The target was a RanBP2-type domain-containing protein from Fusarium.

Target sequence: MATTTTVVRKDHKKWKCNKNISGRLCGTVTSMSNIYCDKCDNRRQTDDEALASDESSIGRMYHLDTSLTEHWEYTSPEPL

Starting nanobody, numbered sequentially along the chain: QVQLVESGGGSVQAGGSLRLSCAASGSTISNYYMAWFRQAPGKGREGVAVIYKNEFYVDAVKGRFTISQDNAKNTLYLQMNSLKPEDTAMYYCAALPVSDIYYAGLGPEAYNYWGQGTQVTVSS

Computed backbone of the complex, before any changes:
């Protein structure tokens, strides 16, 4: 069951950049401790993928609002 | 703990420029996501720009505002050009330790340290 939250889940360790660069998605995986993509230097934004430490997909950024609050949609359950 | 003090606000006519400063003490700003937020009367606090190695700007100010920092002076800046009446707001400097980013969605609630604010008023 999908959940939407502004609280970064503990297993959310990395993110994947889905920025379109000249017709090609970036795809670079970056640590959550860095809001800028390691390759293209763009801030993580709506539709960037949420990843666990093993790089499995656990969700995506649903919305980056005007207060700069990130809203994440998690599509798999949090592990115990 | 970092303490933040803003300055440089004032009144200006549309099209004018102002430079805001945020002097920091107690810790070096290079270890923080440093940001400018603003709040107009009757509105929520909104983001303006963020800097940690790279810069981020909200669309409303892109091309007009420049965030920068001088690590030797431990000071954050916001250069505001081509000011518009809708830029009228109280402007706040904020700091988020890089180590804390995992616990926050990076909105205003995530930032641990705030200045007192400096008023910017742009008349038409």
């Amino acid at each position: 069951m999908a959940t939407t939250t502004t609280v970064v889940r503990k297993d959310h360790k990395k993110w994947k950049c889905n920025k379109n660069i000249s017709g090609r998605l970036c795809g670079t995986v970056t640590s959550m401790s860095n809001i800028y993509c390691d390759k293209c230097d763009n801030r993580r934004q709506t539709d960037d993928e949420a990843l666990a430490s093993d790089e499995s997909s656990i969700g995506r950024m649903y919305h980056l609002d005007t207060s700069l609050t990130e809203h994440w949609e998690y599509t798999s359950p949090e592990p115990l | 703990q970092v303490q933040l003090v803003e300055s440089g606000g004032g009144s200006v006519q549309a099209g004018g420029s102002l430079r805001l400063s945020c002097a920091a003490s107690g810790s070096t700003i290079s270890n923080y996501y440093m940001a400018w937020f603003r709040q107009a009367p009757g509105k929520g606090r909104e983001g303006v720009a963020v800097i940690y190695k790279n810069e981020f700007y909200v669309d409303a100010v892109k091309g007009r505002f420049t965030i920068s920092q001088d690590n030797a002076k431990n000071t954050l800046y916001l250069q505001m050009n081509s000011l518009k009446p809708e830029d009228t707001a109280m402007y706040y400097c904020a700091a988020l330790p890089v180590s804390d980013i995992y616990y926050a969605g990076l909105g205003p609630e995530a930032y641990n340290y705030w200045g007192q604010g400096t008023q910017v008023t742009v008349s038409s």

All structures and binding effects described here were predicted by computation, and none was measured.

Step 1 made the CDR3 swaps G105T and G107P, which were predicted to be strongly deleterious. G105 had formed a backbone-to-backbone hydrogen bond with target E70, and G107 had grazed target S67, L68 and T69. The variant could not be placed reliably. Larger, less flexible residues may have kept the loop from lying against this target strand. The starting nanobody remained the working design.

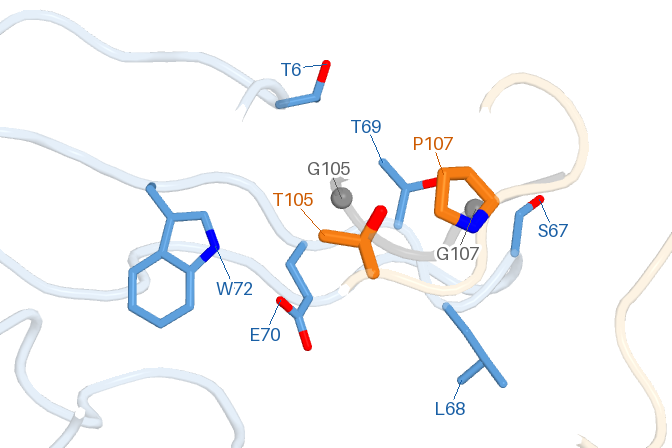
G105T and G107P are shown with target S67, L68, T69 and E70, with old side chains in gray, new ones in orange and target residues in blue. Dashes in these pictures mark polar contacts in a single prediction; the text follows the consensus of the predictions, so the two can differ.

Step 2 combined Y33W in CDR1, Y52M in CDR2, and Y102S and G105R in CDR3, and was predicted to impair binding. Y33 had hydrogen-bonded to the backbone of target S33 and I35, Y52 had brushed target Y36, and Y102 had rested against target K13 and M32. No dependable binding mode emerged, and the set was dropped. Loss of the Y33 hydroxyl was one possible cause among several.

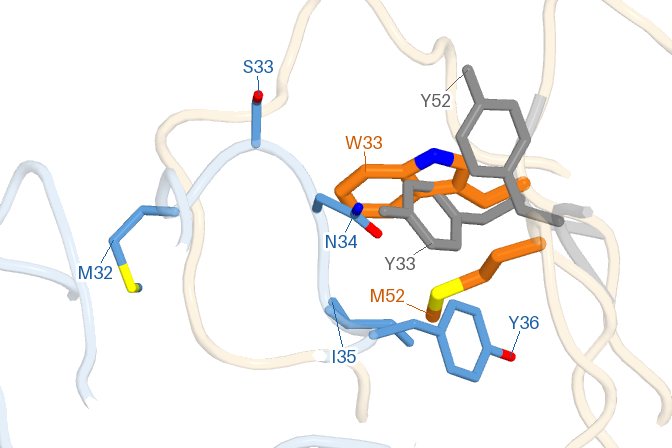
Y33W and Y52M are shown with target residues M32 to Y36.

In step 3, the CDR3 swaps I101L, Y102P, L106V and P108R were together predicted to be beneficial. L101 kept contact with target S33 but left I35, P102 kept target M32 but left K13, and V106 still lay against target I35 and E70. R108 added a backbone-to-backbone hydrogen bond with target S67, plausibly because replacing proline freed an amide NH or relaxed the loop. Framework E46 gained contact with target T66, while binder F56 lost target L68. No single swap could be credited, and all four entered the working design.

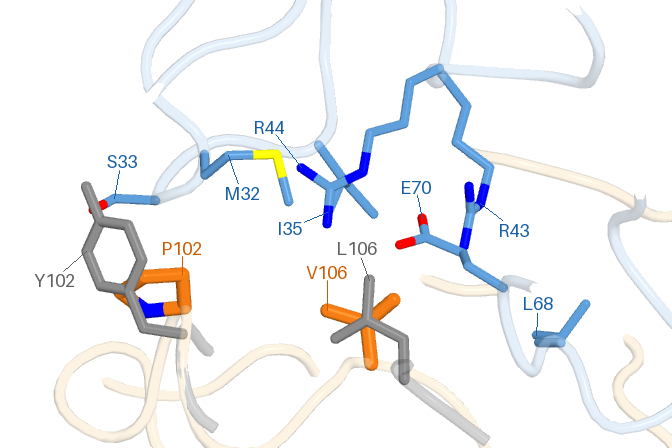
L106V and Y102P are shown with target M32, S33, I35 and E70.

Step 4 introduced Y33F and V106A, giving what was expected to be a much weaker binder. F33 still lay against target I35 and Y36 but, lacking a hydroxyl, made no hydrogen bonds to the target backbone. A106 kept target I35 but no longer reached E70. Binder L101 regained target I35 as P102 lost target M32. Either the missing bonds or the reduced packing could have been responsible, and neither swap was kept.

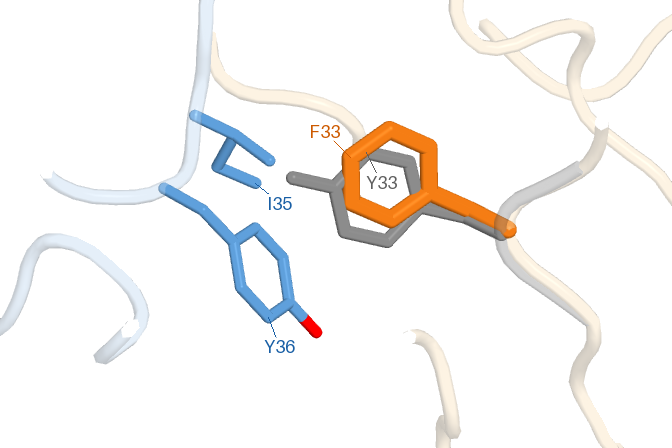
Y33F is shown with target I35 and Y36.

Step 5 paired E55V in CDR2 with Y103I in CDR3 and was predicted to be harmful. Position 55 only grazed target Y36 before and after, and neither residue at 103 held a persistent target contact. The contacts did not explain the result, and the pair was discarded.

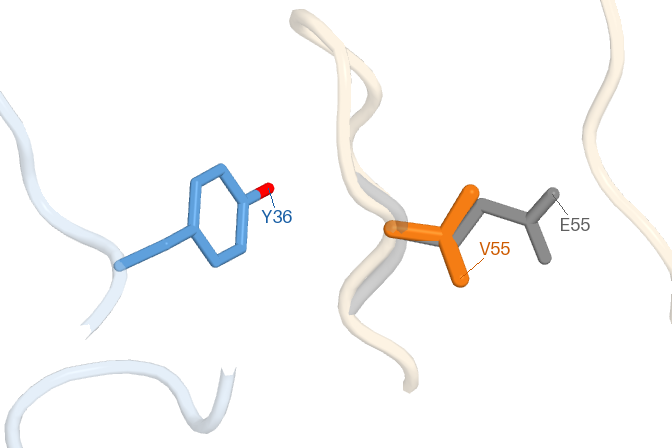
E55V is shown with target Y36.

The swaps of step 6, N54T and F56L in CDR2 with V106L and G107R in CDR3, were predicted to impair binding severely. N54 had nestled against target Y36 and D41, its backbone hydrogen-bonded to Y36, and F56 had leaned on target Y36 and R43. The variant had no well-defined placement and was set aside. Leucine at 106 had been accommodated in the starting design, so the CDR2 changes or crowding by R107 seemed likelier causes.

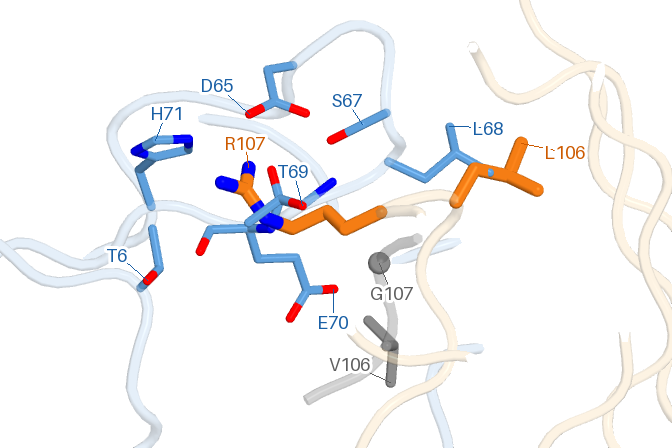
V106L and G107R are shown with target S67, L68, T69 and E70.

Step 7 brought I51Y into CDR2 and R108V into CDR3, a pair predicted to improve binding. Y51, like the isoleucine, made only glancing contact with target Y36. V108 retained both the packing and the backbone hydrogen bond with target S67, so neither required arginine. The backbone of framework R45 also gained a hydrogen bond to target S67. The compact valine may have let this target loop settle against the framework, although its effect was not separated from that of Y51. Both swaps joined the working design.

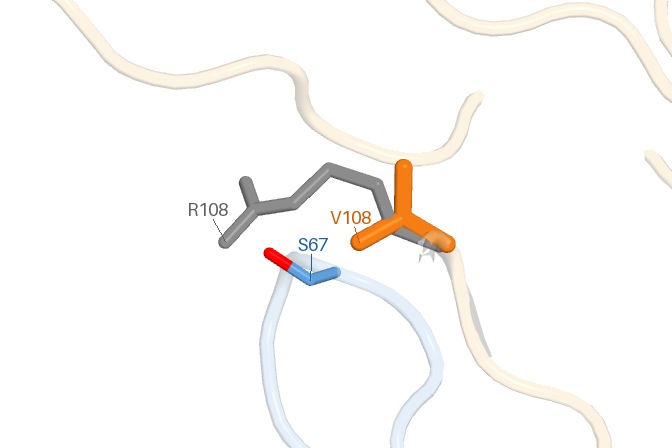
R108V is shown with target S67.

In step 8, Y33R and F56R were predicted to be highly deleterious. The two rings had covered target I35, Y36 and R43 between them, and without them no reliable complex was obtained. Arginine probably replaced this packing poorly, and at 56 it would have brought a positive charge near target R43. The working design was unchanged.

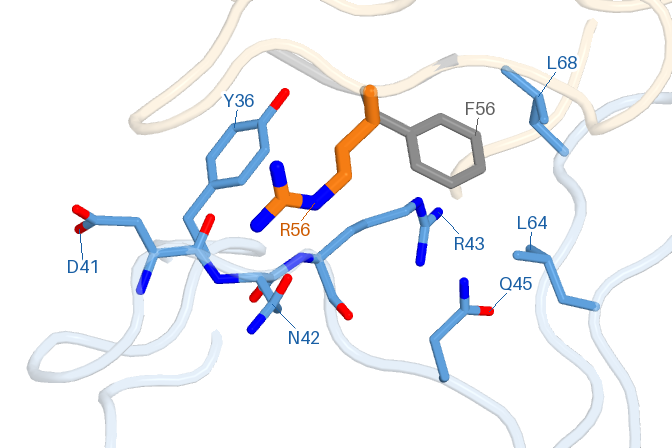
F56R is shown with target Y36, R43, L64 and L68.

Step 9, with Y33A and L101D, was expected to yield a far weaker binder. Neither new residue kept a steady hold on the target, so the hydrogen bonds and packing around target S33 and I35 disappeared. Backbone hydrogen bonds from binder V50 and N54 to target Y36, and from R45 to target S67, were lost too. New contacts of binder Y52, F56 and Y103 with target Y36, L64 and V8, respectively, suggested a shifted pose that did not compensate. Both swaps were dropped.

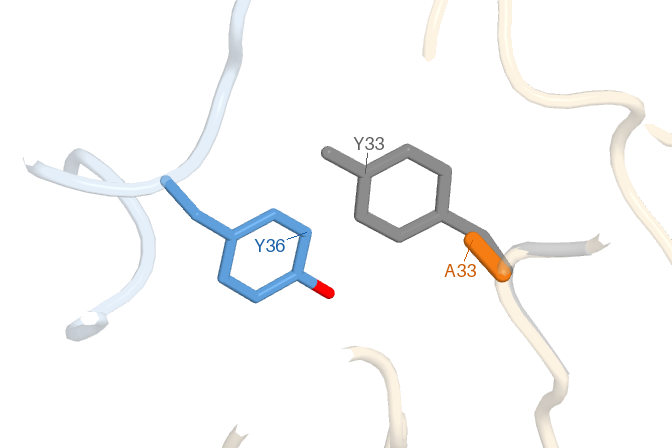
Y33A is shown with target Y36.

Step 10 combined Y51T, Y52H and E55D in CDR2 with G107S and was predicted to be very harmful. The CDR2 positions stayed at the fringe of target Y36, while S107 now pressed against target T69. Binder F56 and P102 picked up target L68 and S33, respectively, but framework F37 lost target L68 and R45 lost its bond to target S67. Even a small side chain at 107 may have nudged the target away from the framework, though the other swaps could also have contributed. None was retained.

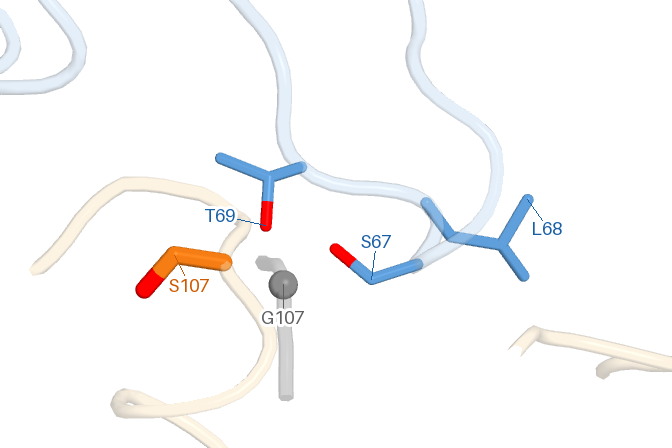
G107S is shown with target S67, L68 and T69.

Y33W, N54D, L101Y and V106A, made together in step 11, were predicted to impair binding greatly. The variant's position on the target was uncertain, so its contacts could not be assigned. Tryptophan lacked the hydroxyl of Y33, aspartate would have placed a negative charge beside target D41, and alanine offered less surface to target I35 and E70. Any of these might have mattered, and the set was rejected.

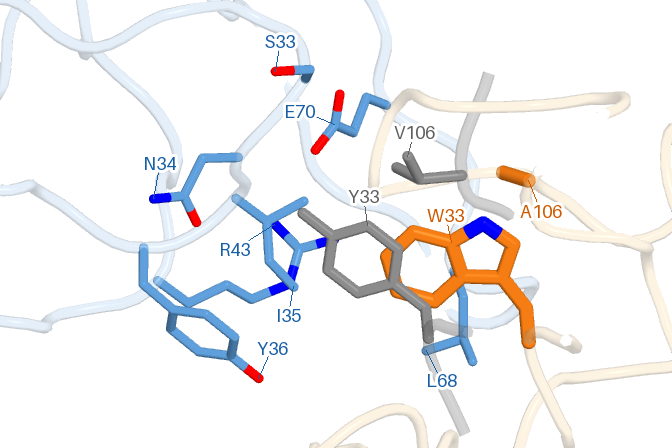
Y33W and V106A are shown with target S33, I35, Y36 and E70.

Step 12 made the CDR2 swaps Y52L and F56D, and a much weaker binder was expected. Y52 had been marginal to the interface, whereas F56 had lain against target Y36 and R43. Although aspartate could in principle have paired with that arginine, no convincing binding mode was found. The site seemed to suit a broad ring better than a short, charged group. Neither swap was adopted.

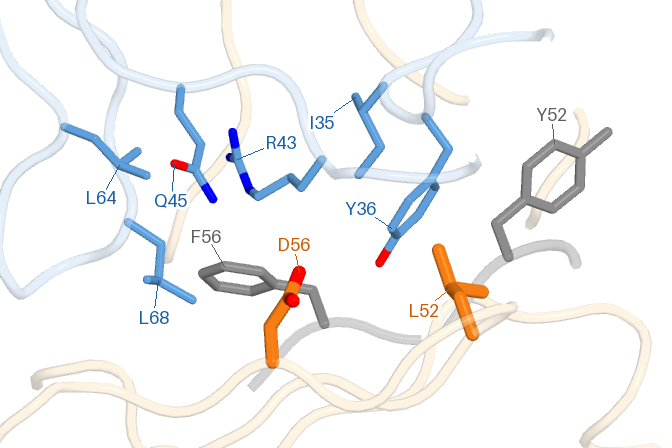
F56D and Y52L are shown with target Y36, R43, L64 and L68.

In step 13, V50I and E55M in CDR2 were predicted to be deleterious. I50 reached target I35 and L68 but lost the backbone hydrogen bond that V50 had made to target Y36, and binder Y33 also lost contact with that tyrosine. M55 remained peripheral. The added hydrophobic contact apparently did not repay the disturbance around target Y36, and the working design stayed as it was.

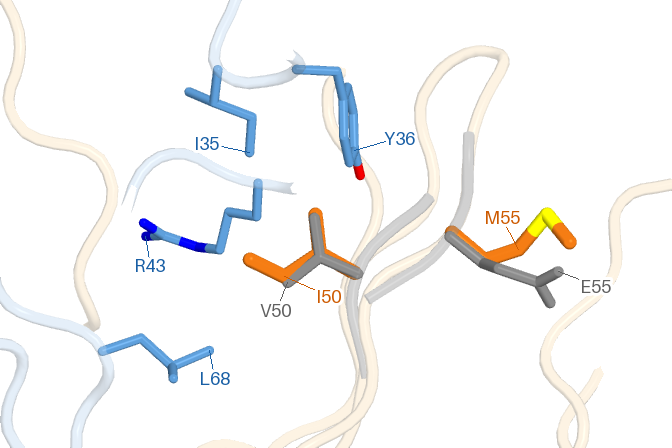
V50I and E55M are shown with target I35, Y36, R43 and L68.

Step 14 paired Y52R in CDR2 with Y103E in CDR3 and was predicted to be helpful. R52 only brushed target Y36, as the tyrosine had, and position 103 remained without a lasting target contact. The contacts therefore offered no explanation, although charged residues may have suited these peripheral sites better than aromatic ones. Both swaps were carried into the working design.

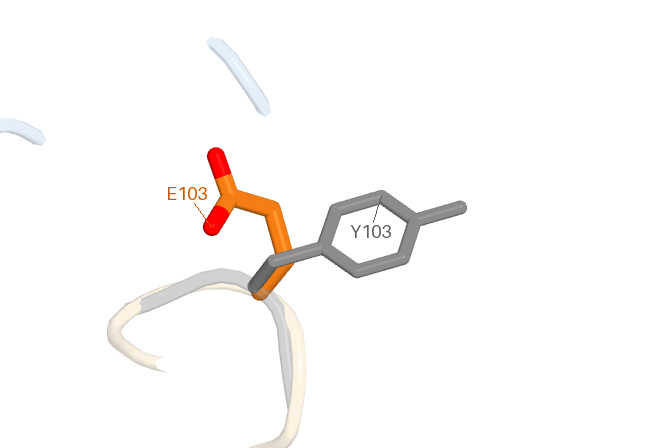
Y103E is shown with no target residue near enough to be drawn.

The CDR2 swaps Y51F and F56M of step 15 were predicted to be strongly harmful. Y51 had scarcely met target Y36, while F56 had rested on target R43. The variant could not be positioned with confidence and was discarded. Flexible methionine may have been a poor substitute for a flat ring against arginine, but a role for the Y51 hydroxyl could not be excluded.

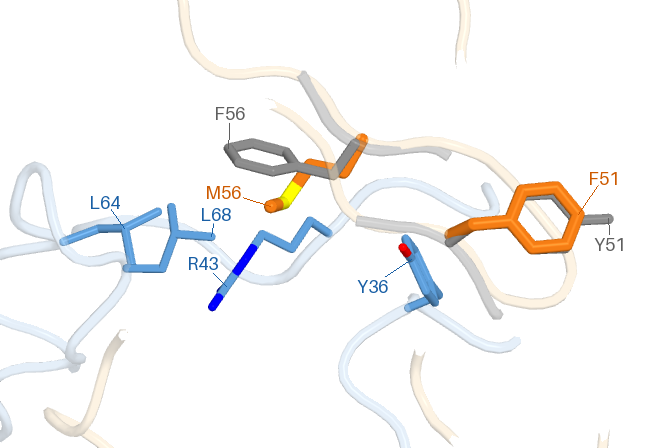
F56M and Y51F are shown with target Y36, R43, L64 and L68.

Step 16 introduced F56L and G105I, which were predicted to impair binding sharply. Leucine removed the ring beside target R43, and isoleucine added bulk where G105, by then, only grazed target V8. No trustworthy complex resulted. Loss of aromatic packing or of glycine's backbone freedom could each have accounted for this, and neither swap was kept.

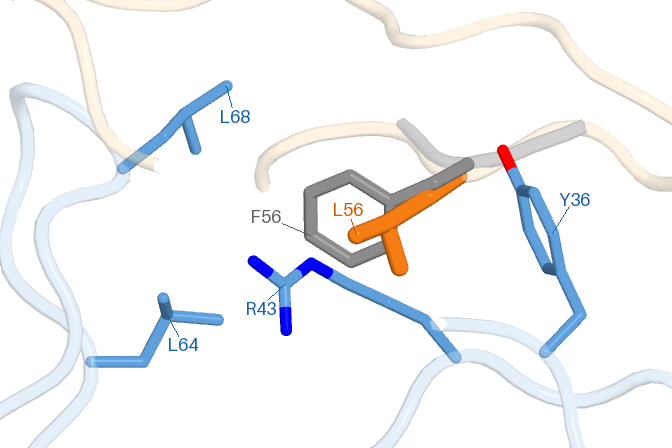
F56L is shown with target Y36, R43, L64 and L68.

With N54I and P102I, step 17 was expected to give a far weaker binder. N54 had sat against target Y36 and D41, and P102 against target M32, but the variant found no clear placement. A branched hydrocarbon may have fitted poorly beside the acidic target D41, and removing proline may have loosened CDR3. The pair was set aside.

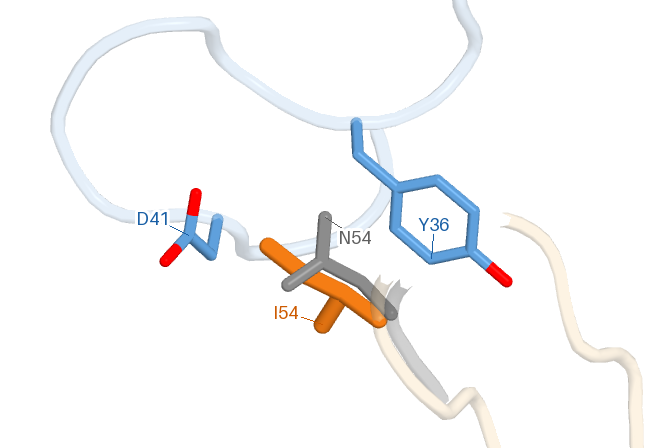
N54I is shown with target Y36 and D41.

Step 18 combined the reversion Y51I with V106Y and was predicted to be highly deleterious. V106 had fitted against target I35 and E70, and no reliable pose was obtained after the change. Because isoleucine at 51 had been compatible with earlier complexes, overfilling of the space at 106 was the likelier cause. Both swaps were dropped.

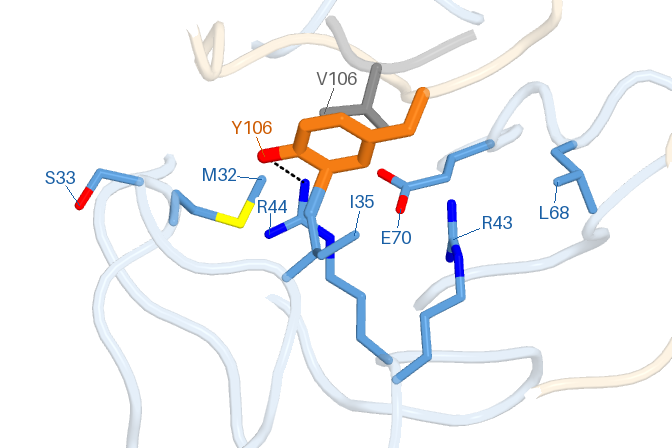
V106Y is shown with target I35, R43, L68 and E70.

The best design overall was the working design from step 14, which carried I51Y, Y52R, I101L, Y102P, Y103E, L106V and P108V relative to the start. It was expected to be a much stronger binder than the starting nanobody, and its interface was predicted with confidence.

Final sequence: QVQLVESGGGSVQAGGSLRLSCAASGSTISNYYMAWFRQAPGKGREGVAVYRKNEFYVDAVKGRFTISQDNAKNTLYLQMNSLKPEDTAMYYCAALPVSDLPEAGVGVEAYNYWGQGTQVTVSS

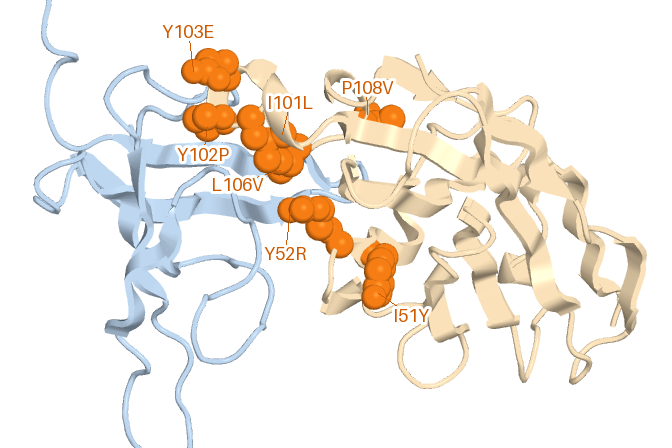
The final complex is shown with the target in pale blue, the binder in pale orange and the side chains that differ from the start as orange spheres.

Overall, the predictions favored a binder that held two stretches of the target. Along target M32 to R43, they favored tyrosine at binder position 33, its hydroxyl bonded to the backbone of target S33 and I35 and its ring against I35 and Y36. They also favored binder V50 and N54, whose backbones bonded to target Y36, a phenylalanine ring at 56 against target R43, and L101 and P102 against target S33 and M32. Along target T66 to E70, the interface rested on framework F37, R45, E46 and G47, a medium-sized aliphatic residue at 106, valine rather than proline at 108, and binder E109 hydrogen-bonded to target T69. Charged residues were accommodated at binder positions 52 and 103.

The predictions disfavored variants that replaced binder Y33, N54 or F56, added side chains at G105 or G107, or put alanine or tyrosine at 106, and to a lesser degree those that enlarged V50 or made E55 hydrophobic. Because every step changed several residues, these preferences were inferred from combinations rather than from isolated swaps.